Improving an antibody Fv against the flagellar protein FliT

The target is the flagellar protein FliT from Clostridia, possibly a single domain of it. Its site combines a helical surface, where small hydrophobic side chains lie among charged ones, with a loop rich in proline and glycine.

Target sequence: MANRPALFREMLETTRKILAIVQGIPSPEPGNTEEYEAGLRALADLLASREKVAKALDGLGPAVAPREREEIRSLLGQIRKLDVQIADALEAHQKDLAGLLRQVREGKKALTYLRVPGPGTGVVFDYKK

Starting Fv: VH: QVQLQQSGADLVRPGASVKLSCTASGFDVEGAFIHWVKQRPEQGLEWIGRIFKFFNGAKYAPKFQDKATLTADTSSNTAYLQLSSLTSEDTAVYYCGRNPTPSSWGQGTTLTVSS VL: DIVMTQSQKLMSTSVGDRVSITCKASQIVGNYIAWYQQKPGQSPKPLIYLYSNLNTGVPDRFTGSGSGTDFTLTINNVQSDDLADYFCLQKYEGNRTFGAGTKLELK

Predicted starting complex, target first:
Amino acid sequence: MANRPALFREMLETTRKILAIVQGIPSPEPGNTEEYEAGLRALADLLASREKVAKALDGLGPAVAPREREEIRSLLGQIRKLDVQIADALEAHQKDLAGLLRQVREGKKALTYLRVPGPGTGVVFDYKK
Amino acid sequence: QVQLQQSGADLVRPGASVKLSCTASGFDVEGAFIHWVKQRPEQGLEWIGRIFKFFNGAKYAPKFQDKATLTADTSSNTAYLQLSSLTSEDTAVYYCGRNPTPSSWGQGTTLTVSS
Amino acid sequence: DIVMTQSQKLMSTSVGDRVSITCKASQIVGNYIAWYQQKPGQSPKPLIYLYSNLNTGVPDRFTGSGSGTDFTLTINNVQSDDLADYFCLQKYEGNRTFGAGTKLELK
Repeated sequence: MANRPALFREMLETTRKILAIVQGIPSPEPGNTEEYEAGLRALADLLASREKVAKALDGLGPAVAPREREEIRSLLGQIRKLDVQIADALEAHQKDLAGLLRQVREGKKALTYLRVPGPGTGVVFDYKK
Repeated sequence: QVQLQQSGADLVRPGASVKLSCTASGFDVEGAFIHWVKQRPEQGLEWIGRIFKFFNGAKYAPKFQDKATLTADTSSNTAYLQLSSLTSEDTAVYYCGRNPTPSSWGQGTTLTVSS
Repeated sequence: DIVMTQSQKLMSTSVGDRVSITCKASQIVGNYIAWYQQKPGQSPKPLIYLYSNLNTGVPDRFTGSGSGTDFTLTINNVQSDDLADYFCLQKYEGNRTFGAGTKLELK
């Protein structure tokens, strides 16, 4: 049976791996499609692993042995710092995706306008995707 | 800090094989996309391939499919480029690089293939 | 393979000048171009991604432009620290290809 400090050390290690994956996910350029998808799959696996550790910690209950408290506090501090970095990196990825979606939508509007004859004719949009 | 340390310069004979190393510090090789690039003297850069050890997958440029083998060792935190059936065309500087943000590159390894 | 052509192999300039380095793809590559800088004895350094976005730490005197097949890296107010080789890279395909490079030197 894993002990509480060992579970927190495992969570720290898994969290370091999560940060490394998120930082390594490339921009969603066509040449990066396989890397982008592989990175997202790796992230999902690591998040599932971290959730298993969290559930195992919940199963131990709230009591912490006095001699373990300083180590656990230190591990939690390190995990929290990594979580901030992970959140920042994920936000950056969201901005990149939002920018790409705007570019795709603006390109579709331009192409649709070029298909519709003459200025002032309405554009019928049934492809809002 | 994040670093990629490459093995030192190597001199090998034609027909031999060589294994170039790229050791990471500050991050785990297992979870990174490690790319390899060839640069011949006074020439441009050529992408060889990349490895993602987490799923144990390598991808190669078609030109290097039968020349290069990419591996990584989690316990030593090292990525490797093996080059086979060496010829003078393989004389180059080889870089490893971590894919991106922030992008990190190793210092390069000079390989000389000479009889 | 997608061929990336940098027609000028060597460009001479002076400090303070504006320089434009061109890169042409053998087929349409959209906006999926990166630019790299390499100084003598150093590894390549990324400058620009997605044809016009500056990487962290890159001065804003560097700009990228172009579309489709024709791309340009412009250096405004050239500094002596900008003397280097410059490479374009297409990221449209998984088989990434570089241009042969353009060396920038002082007159």

Each chain is numbered sequentially, without an antibody numbering scheme. Binder residues are marked VH or VL, and all others belong to the target. Every structure here, and every verdict on binding, is computed rather than measured. Each trial is compared with the reference, the best design so far.

1. VH F54Y adds a hydroxyl to a CDR-H2 ring that rests on target A42 and L46. The replacement is predicted to be helpful and enters the reference. Tyrosine keeps both contacts, and also packs against D45 and hydrogen-bonds to it. The hydroxyl probably suits this border between hydrophobic and acidic surface.

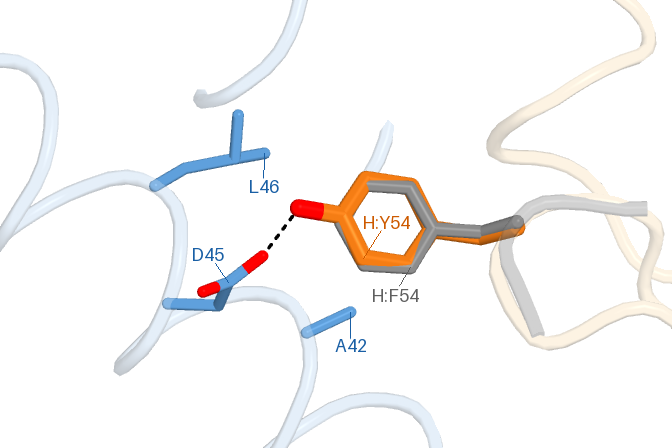
VH F54Y beside target A42, D45 and L46, with the old side chain gray, the new one orange and target residues blue. Only one of the repeated predictions is pictured each time, with dashes for its possible hydrogen bonds; some don't hold up in repeat predictions, and the text doesn't count them.

2. VL N31K puts a positive charge at a CDR-L1 position with no lasting target contact. It is predicted to be harmless but brings no gain, so the reference stands. Lysine finds no steady partner either, which may be why little changes.

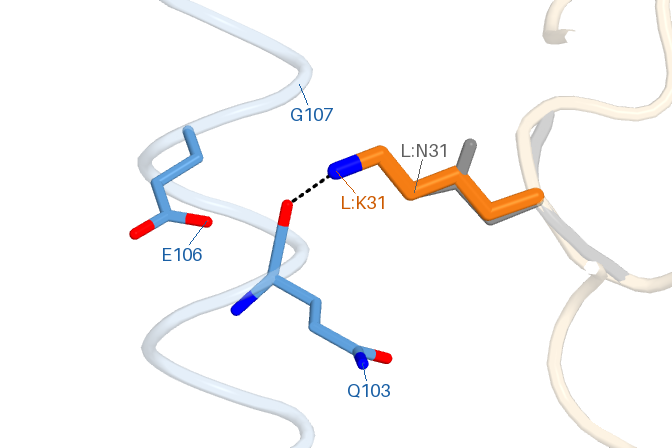
VL N31K with target Q103, E106 and G107, the old binder overlaid on the new pose.

3. VH N99W enlarges a CDR-H3 residue that only grazes target G24, P26 and N32. The predicted effect is neutral, and asparagine stays. Tryptophan merely brushes G24, so its large ring apparently adds no useful packing.

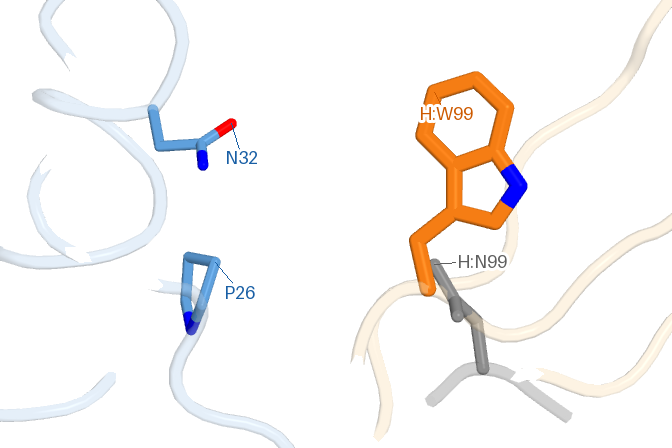
VH N99W near target P26 and N32.

4. VH G31F gives a side chain to a CDR-H1 glycine that lightly touches target A20 and I21. Predicted binding is about the same, and the replacement is not kept. The ring packs against K17, A20 and I21, and the contacts do not explain why this brings no benefit.

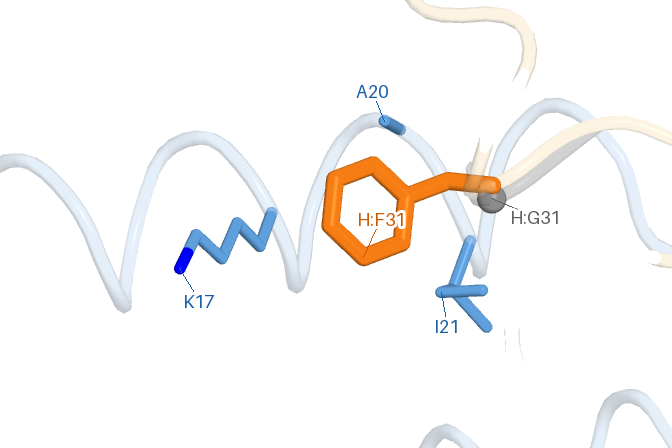
VH G31F against target K17, A20 and I21.

5. VH G31F returns with VH D28R and VH T101R, at CDR-H1 and CDR-H3 positions that lack steady contacts. Together they are predicted to be harmless without helping, and the reference is unchanged. The pose shifts, VH F31 packs as before, and VH R101 meets Q23 through packing and a backbone hydrogen bond, while VH R28 stays free. Added contacts alone do not ensure a better design.

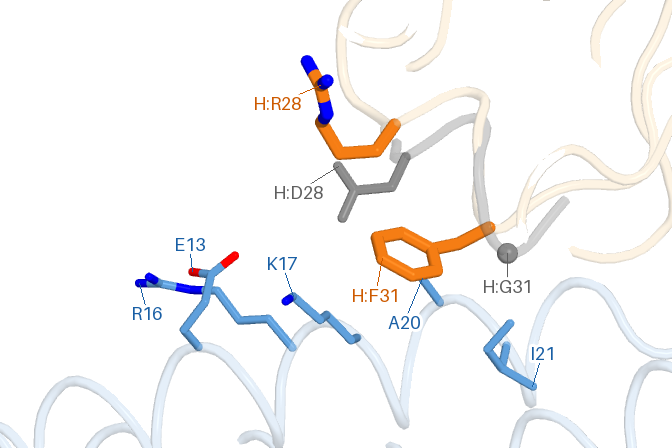
VH G31F and VH D28R with target E13, R16, K17, A20 and I21.

6. VH P100A removes a CDR-H3 proline ring that lies against target G24. This is predicted to be harmful. Alanine packs against P26 instead, and VL R96 loses its salt bridge to E35. In this background, proline's rigidity may help position the neighboring loops.

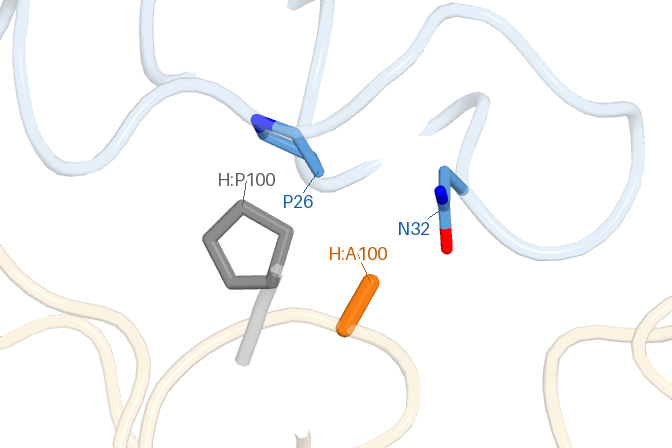
VH P100A near target P26 and N32, the old binder overlaid on the new pose.

7. VH P100A is combined with VL Y92L and VL R96F in CDR-L3. VL Y92 rests on target P30 and shares a backbone hydrogen bond with target G31, while VL R96 hydrogen-bonds to target G31 and N32 and pairs with E35. The set is predicted to be very harmful. Leucine preserves the tyrosine's contacts, but phenylalanine only packs against target G31, alanine scarcely reaches P26, and the VH R50 salt bridge and VH K59 packing at E34 disappear. Losing polar partners for this acidic patch is a plausible cause.

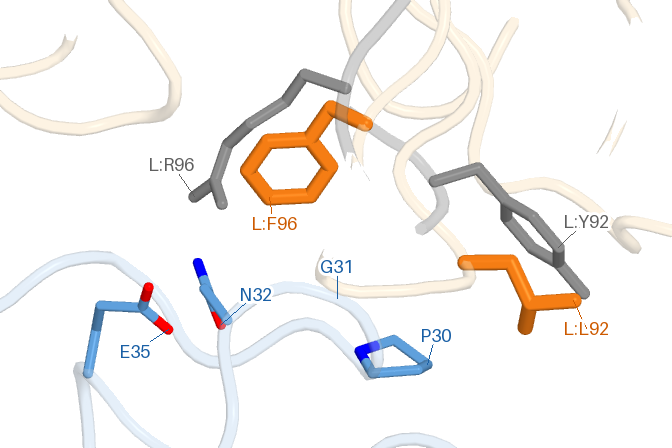
VL Y92L and VL R96F with target P30, G31, N32 and E35.

8. VH R98L, VH P100S and VL Y92L replace residues that respectively skim Q23, rest on G24 and hold target P30 and G31. The prediction is again very harmful. The pose moves, neither leucine keeps a steady contact, and serine just brushes P26. VH D28 gains packing with A20, but contacts elsewhere with target E29, G31 and E34 vanish, suggesting a loosened hold on the loop.

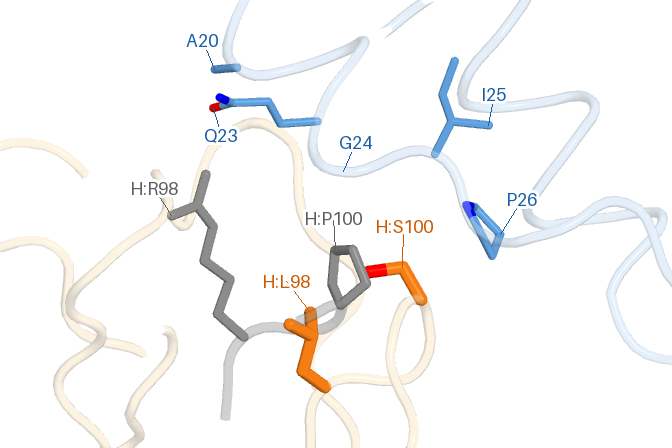
VH P100S and VH R98L with target A20, Q23, G24, I25 and P26.

9. VH F52H alters a CDR-H2 ring seated on target I21, A38 and A42. It comes with VL Y92F, VL G94N and VL R96K, all at positions touching target G31, though VL G94 does so only faintly. The combination is predicted to be severely harmful, and no reliable pose emerges. A polar ring on a hydrophobic patch may contribute, but the four effects cannot be separated.

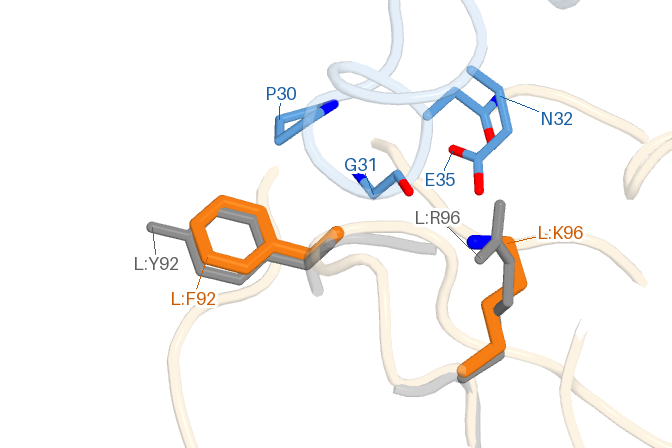
VL R96K and VL Y92F overlaid on the reference pose, with target P30, G31, N32 and E35.

10. VH F52L changes only that ring over I21, A38 and A42. Even alone, it is predicted to be very harmful, leaving the binder's placement uncertain. Leucine is also hydrophobic, so the patch seems to need phenylalanine's size and flat shape as well.

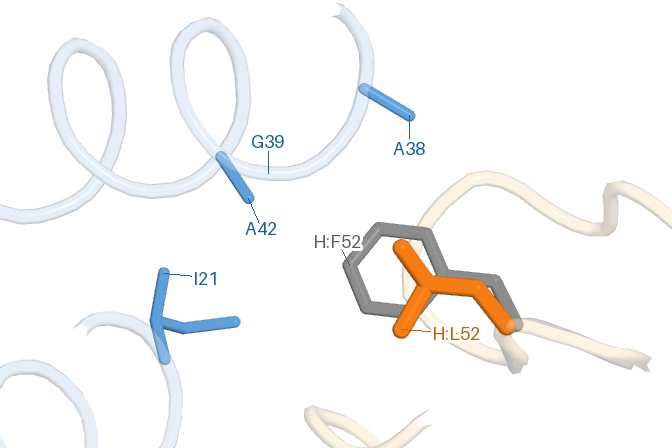
VH F52L overlaid on the reference pose, with target I21, A38, G39 and A42.

11. VH A58T, VH T101R, VL N31K and VL E93S change peripheral residues, of which only VL E93 even grazes the target, at G31. The set is predicted to be helpful, and all four join the reference. In a shifted pose, VH R101 packs against Q23 and bonds to its backbone. VL K31 brushes Q103, VL S93 still grazes target G31, and VH T58 has no steady partner. Greater positive charge may suit this acidic site, although VL N31K alone and the earlier set containing VH T101R bring no gain.

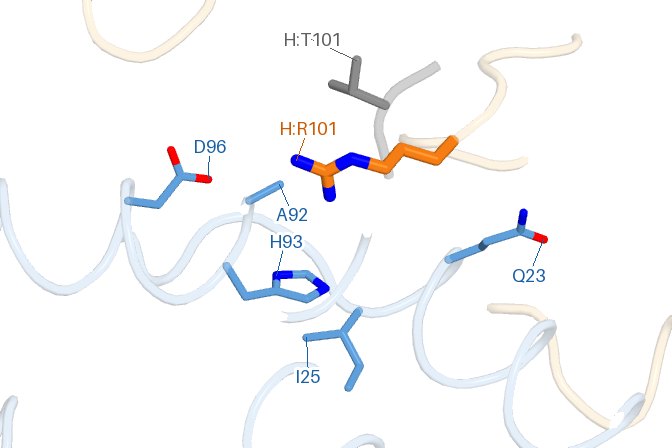
VH T101R with target Q23, I25, A92, H93 and D96, the old binder overlaid on the new pose.

12. VH F33N, VH F52Y and VH Y54N make three aromatic positions more polar. The first lies against target E35, the second against I21, A38 and A42, and the third against A42, D45 and L46. These replacements are predicted to be highly harmful. There is no dependable pose to inspect, but removing two rings probably strips much of the packing from the helical surface.

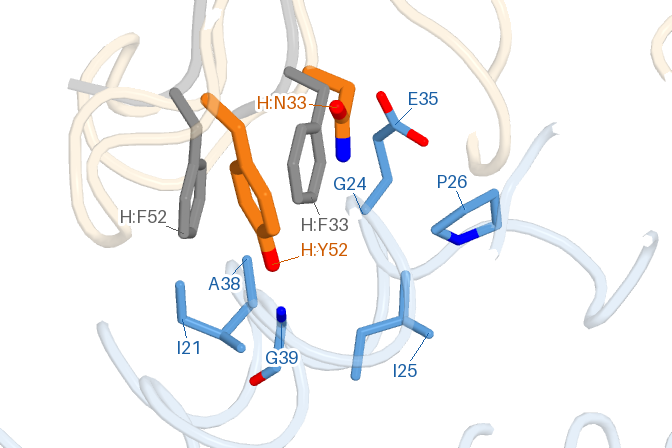
VH F52Y and VH F33N overlaid on the reference pose, with target I21, G24, P26, E35 and A38.

13. VH F52Y, over the same hydrophobic patch, now accompanies VL Y92L and VL R96L, whose original residues hold target P30, G31, N32 and E35. The predicted effect is harmful. Tyrosine trades I21 for G39, VL L92 keeps the old contacts, and VL L96 has no steady ones. Contacts with E34 are also lost, as in trial 7. These losses seem to outweigh the gains, which include a salt bridge from VL K91 to E29.

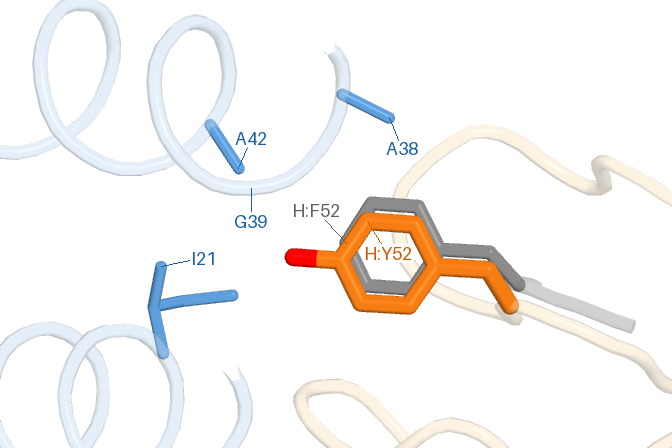
VH F52Y with target I21, A38, G39 and A42.

14. VH G31A and VL S93R enlarge residues that skim target A20 and I21, and target G31, respectively, while VH R50K replaces a partner of E34 and E35. This trio is predicted to be harmful. Locally it looks sound: alanine packs against A20 and I21, lysine keeps both salt bridges, and VL R93 makes a backbone hydrogen bond to N32. The cost may lie elsewhere, since VH F55 and VH K59 lose packing with A38 and E34, and VH R101 loses its bond to Q23.

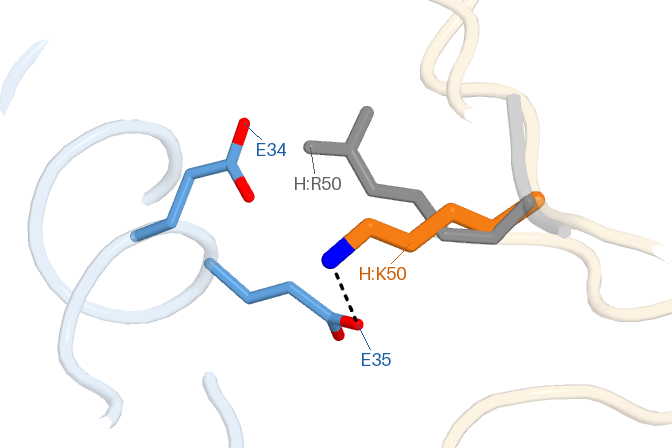
VH R50K facing target E34 and E35.

15. VH G31F, VH P100A and VH P102K replace the glycine near A20 and I21, a proline now resting on G24, I25 and P26, and a proline without steady contacts. The combination is predicted to be helpful and becomes the reference. Phenylalanine covers K17, A20 and I21, alanine retains G24, and lysine stays free. Elsewhere, VH F33 reaches P26, VH H35 hydrogen-bonds to E35, and VH R98 bonds to the Q23 backbone in place of VH R101. VH D28 no longer sits close to the like-charged E13, while VH Y54 leaves D45. Since VH G31F alone is neutral and VH P100A alone harmful in earlier predictions, the gain probably depends on context, perhaps a resettling of CDR-H3.

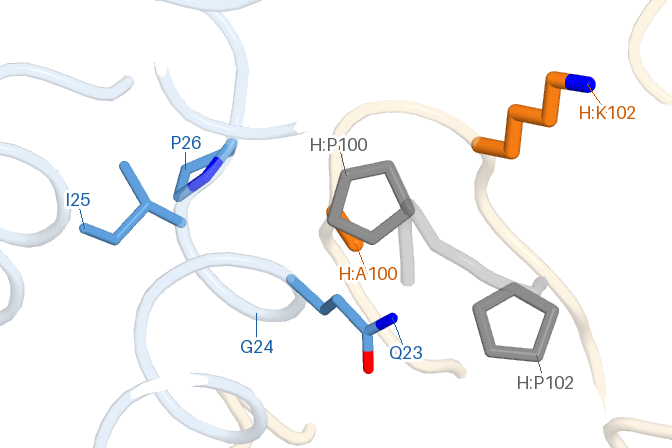
VH P100A and VH P102K with target Q23, G24, I25 and P26.

16. VH G57D adds an acid at a CDR-H2 position with no steady contact. It is predicted to be harmless but no better, so glycine remains. Aspartate only brushes A38 and finds no charged partner, and VH K59 loses its packing with E34, apparently at little cost.

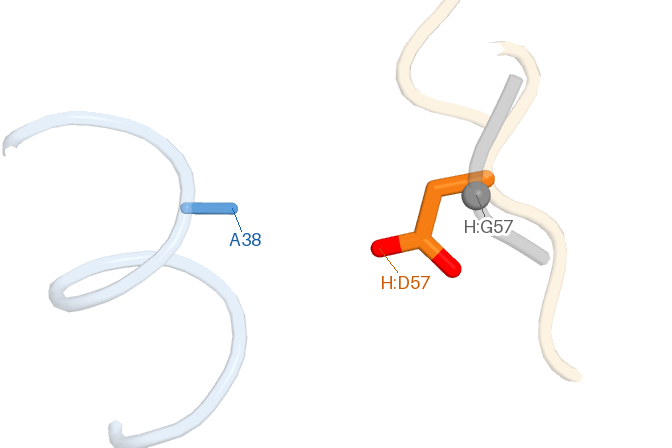
VH G57D near target A38.

The best design is the reference from trial 15, predicted to bind far better than the start. It carries G31F, F54Y, A58T, P100A, T101R and P102K in VH, and N31K and E93S in VL.

Final Fv: VH: QVQLQQSGADLVRPGASVKLSCTASGFDVEFAFIHWVKQRPEQGLEWIGRIFKYFNGTKYAPKFQDKATLTADTSSNTAYLQLSSLTSEDTAVYYCGRNARKSSWGQGTTLTVSS VL: DIVMTQSQKLMSTSVGDRVSITCKASQIVGKYIAWYQQKPGQSPKPLIYLYSNLNTGVPDRFTGSGSGTDFTLTINNVQSDDLADYFCLQKYSGNRTFGAGTKLELK

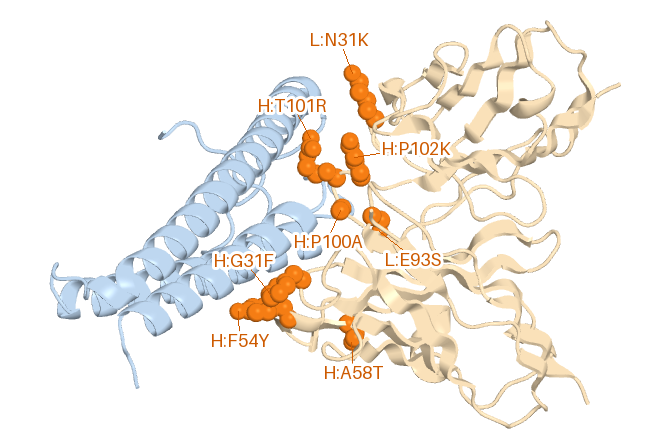
The final complex, with the target pale blue, the binder pale orange and side chains that differ from the start as orange spheres.

On FliT's helical surface, the predictions favor aromatic side chains: VH F31 over K17, A20 and I21, VH F33 between loop and helix, and VH F52, VH Y54 and VH F55 around A42. Tyrosine is preferred to phenylalanine at VH 54, although its hydrogen bond to D45 does not persist. Every variant lacking VH F52 fares worse.

At E34 and E35, they favor positive charges and hydrogen-bond donors, supplied by VH R50, VH K59, VH H35 and VH N99. VH R101 ends up paired with another acid, D96. The target loop is held by packing from VL Y32 and VL L50, backbone bonds from VL K91 and VL Y92, and hydrogen bonds from VL R96, which no longer pairs with E35 in the final model.

The predictions argue against shrinking the central aromatic residues or replacing VL R96, though the latter is only tested alongside other changes. They leave more freedom at the rim and in CDR-H3, where replacements are best judged in combination.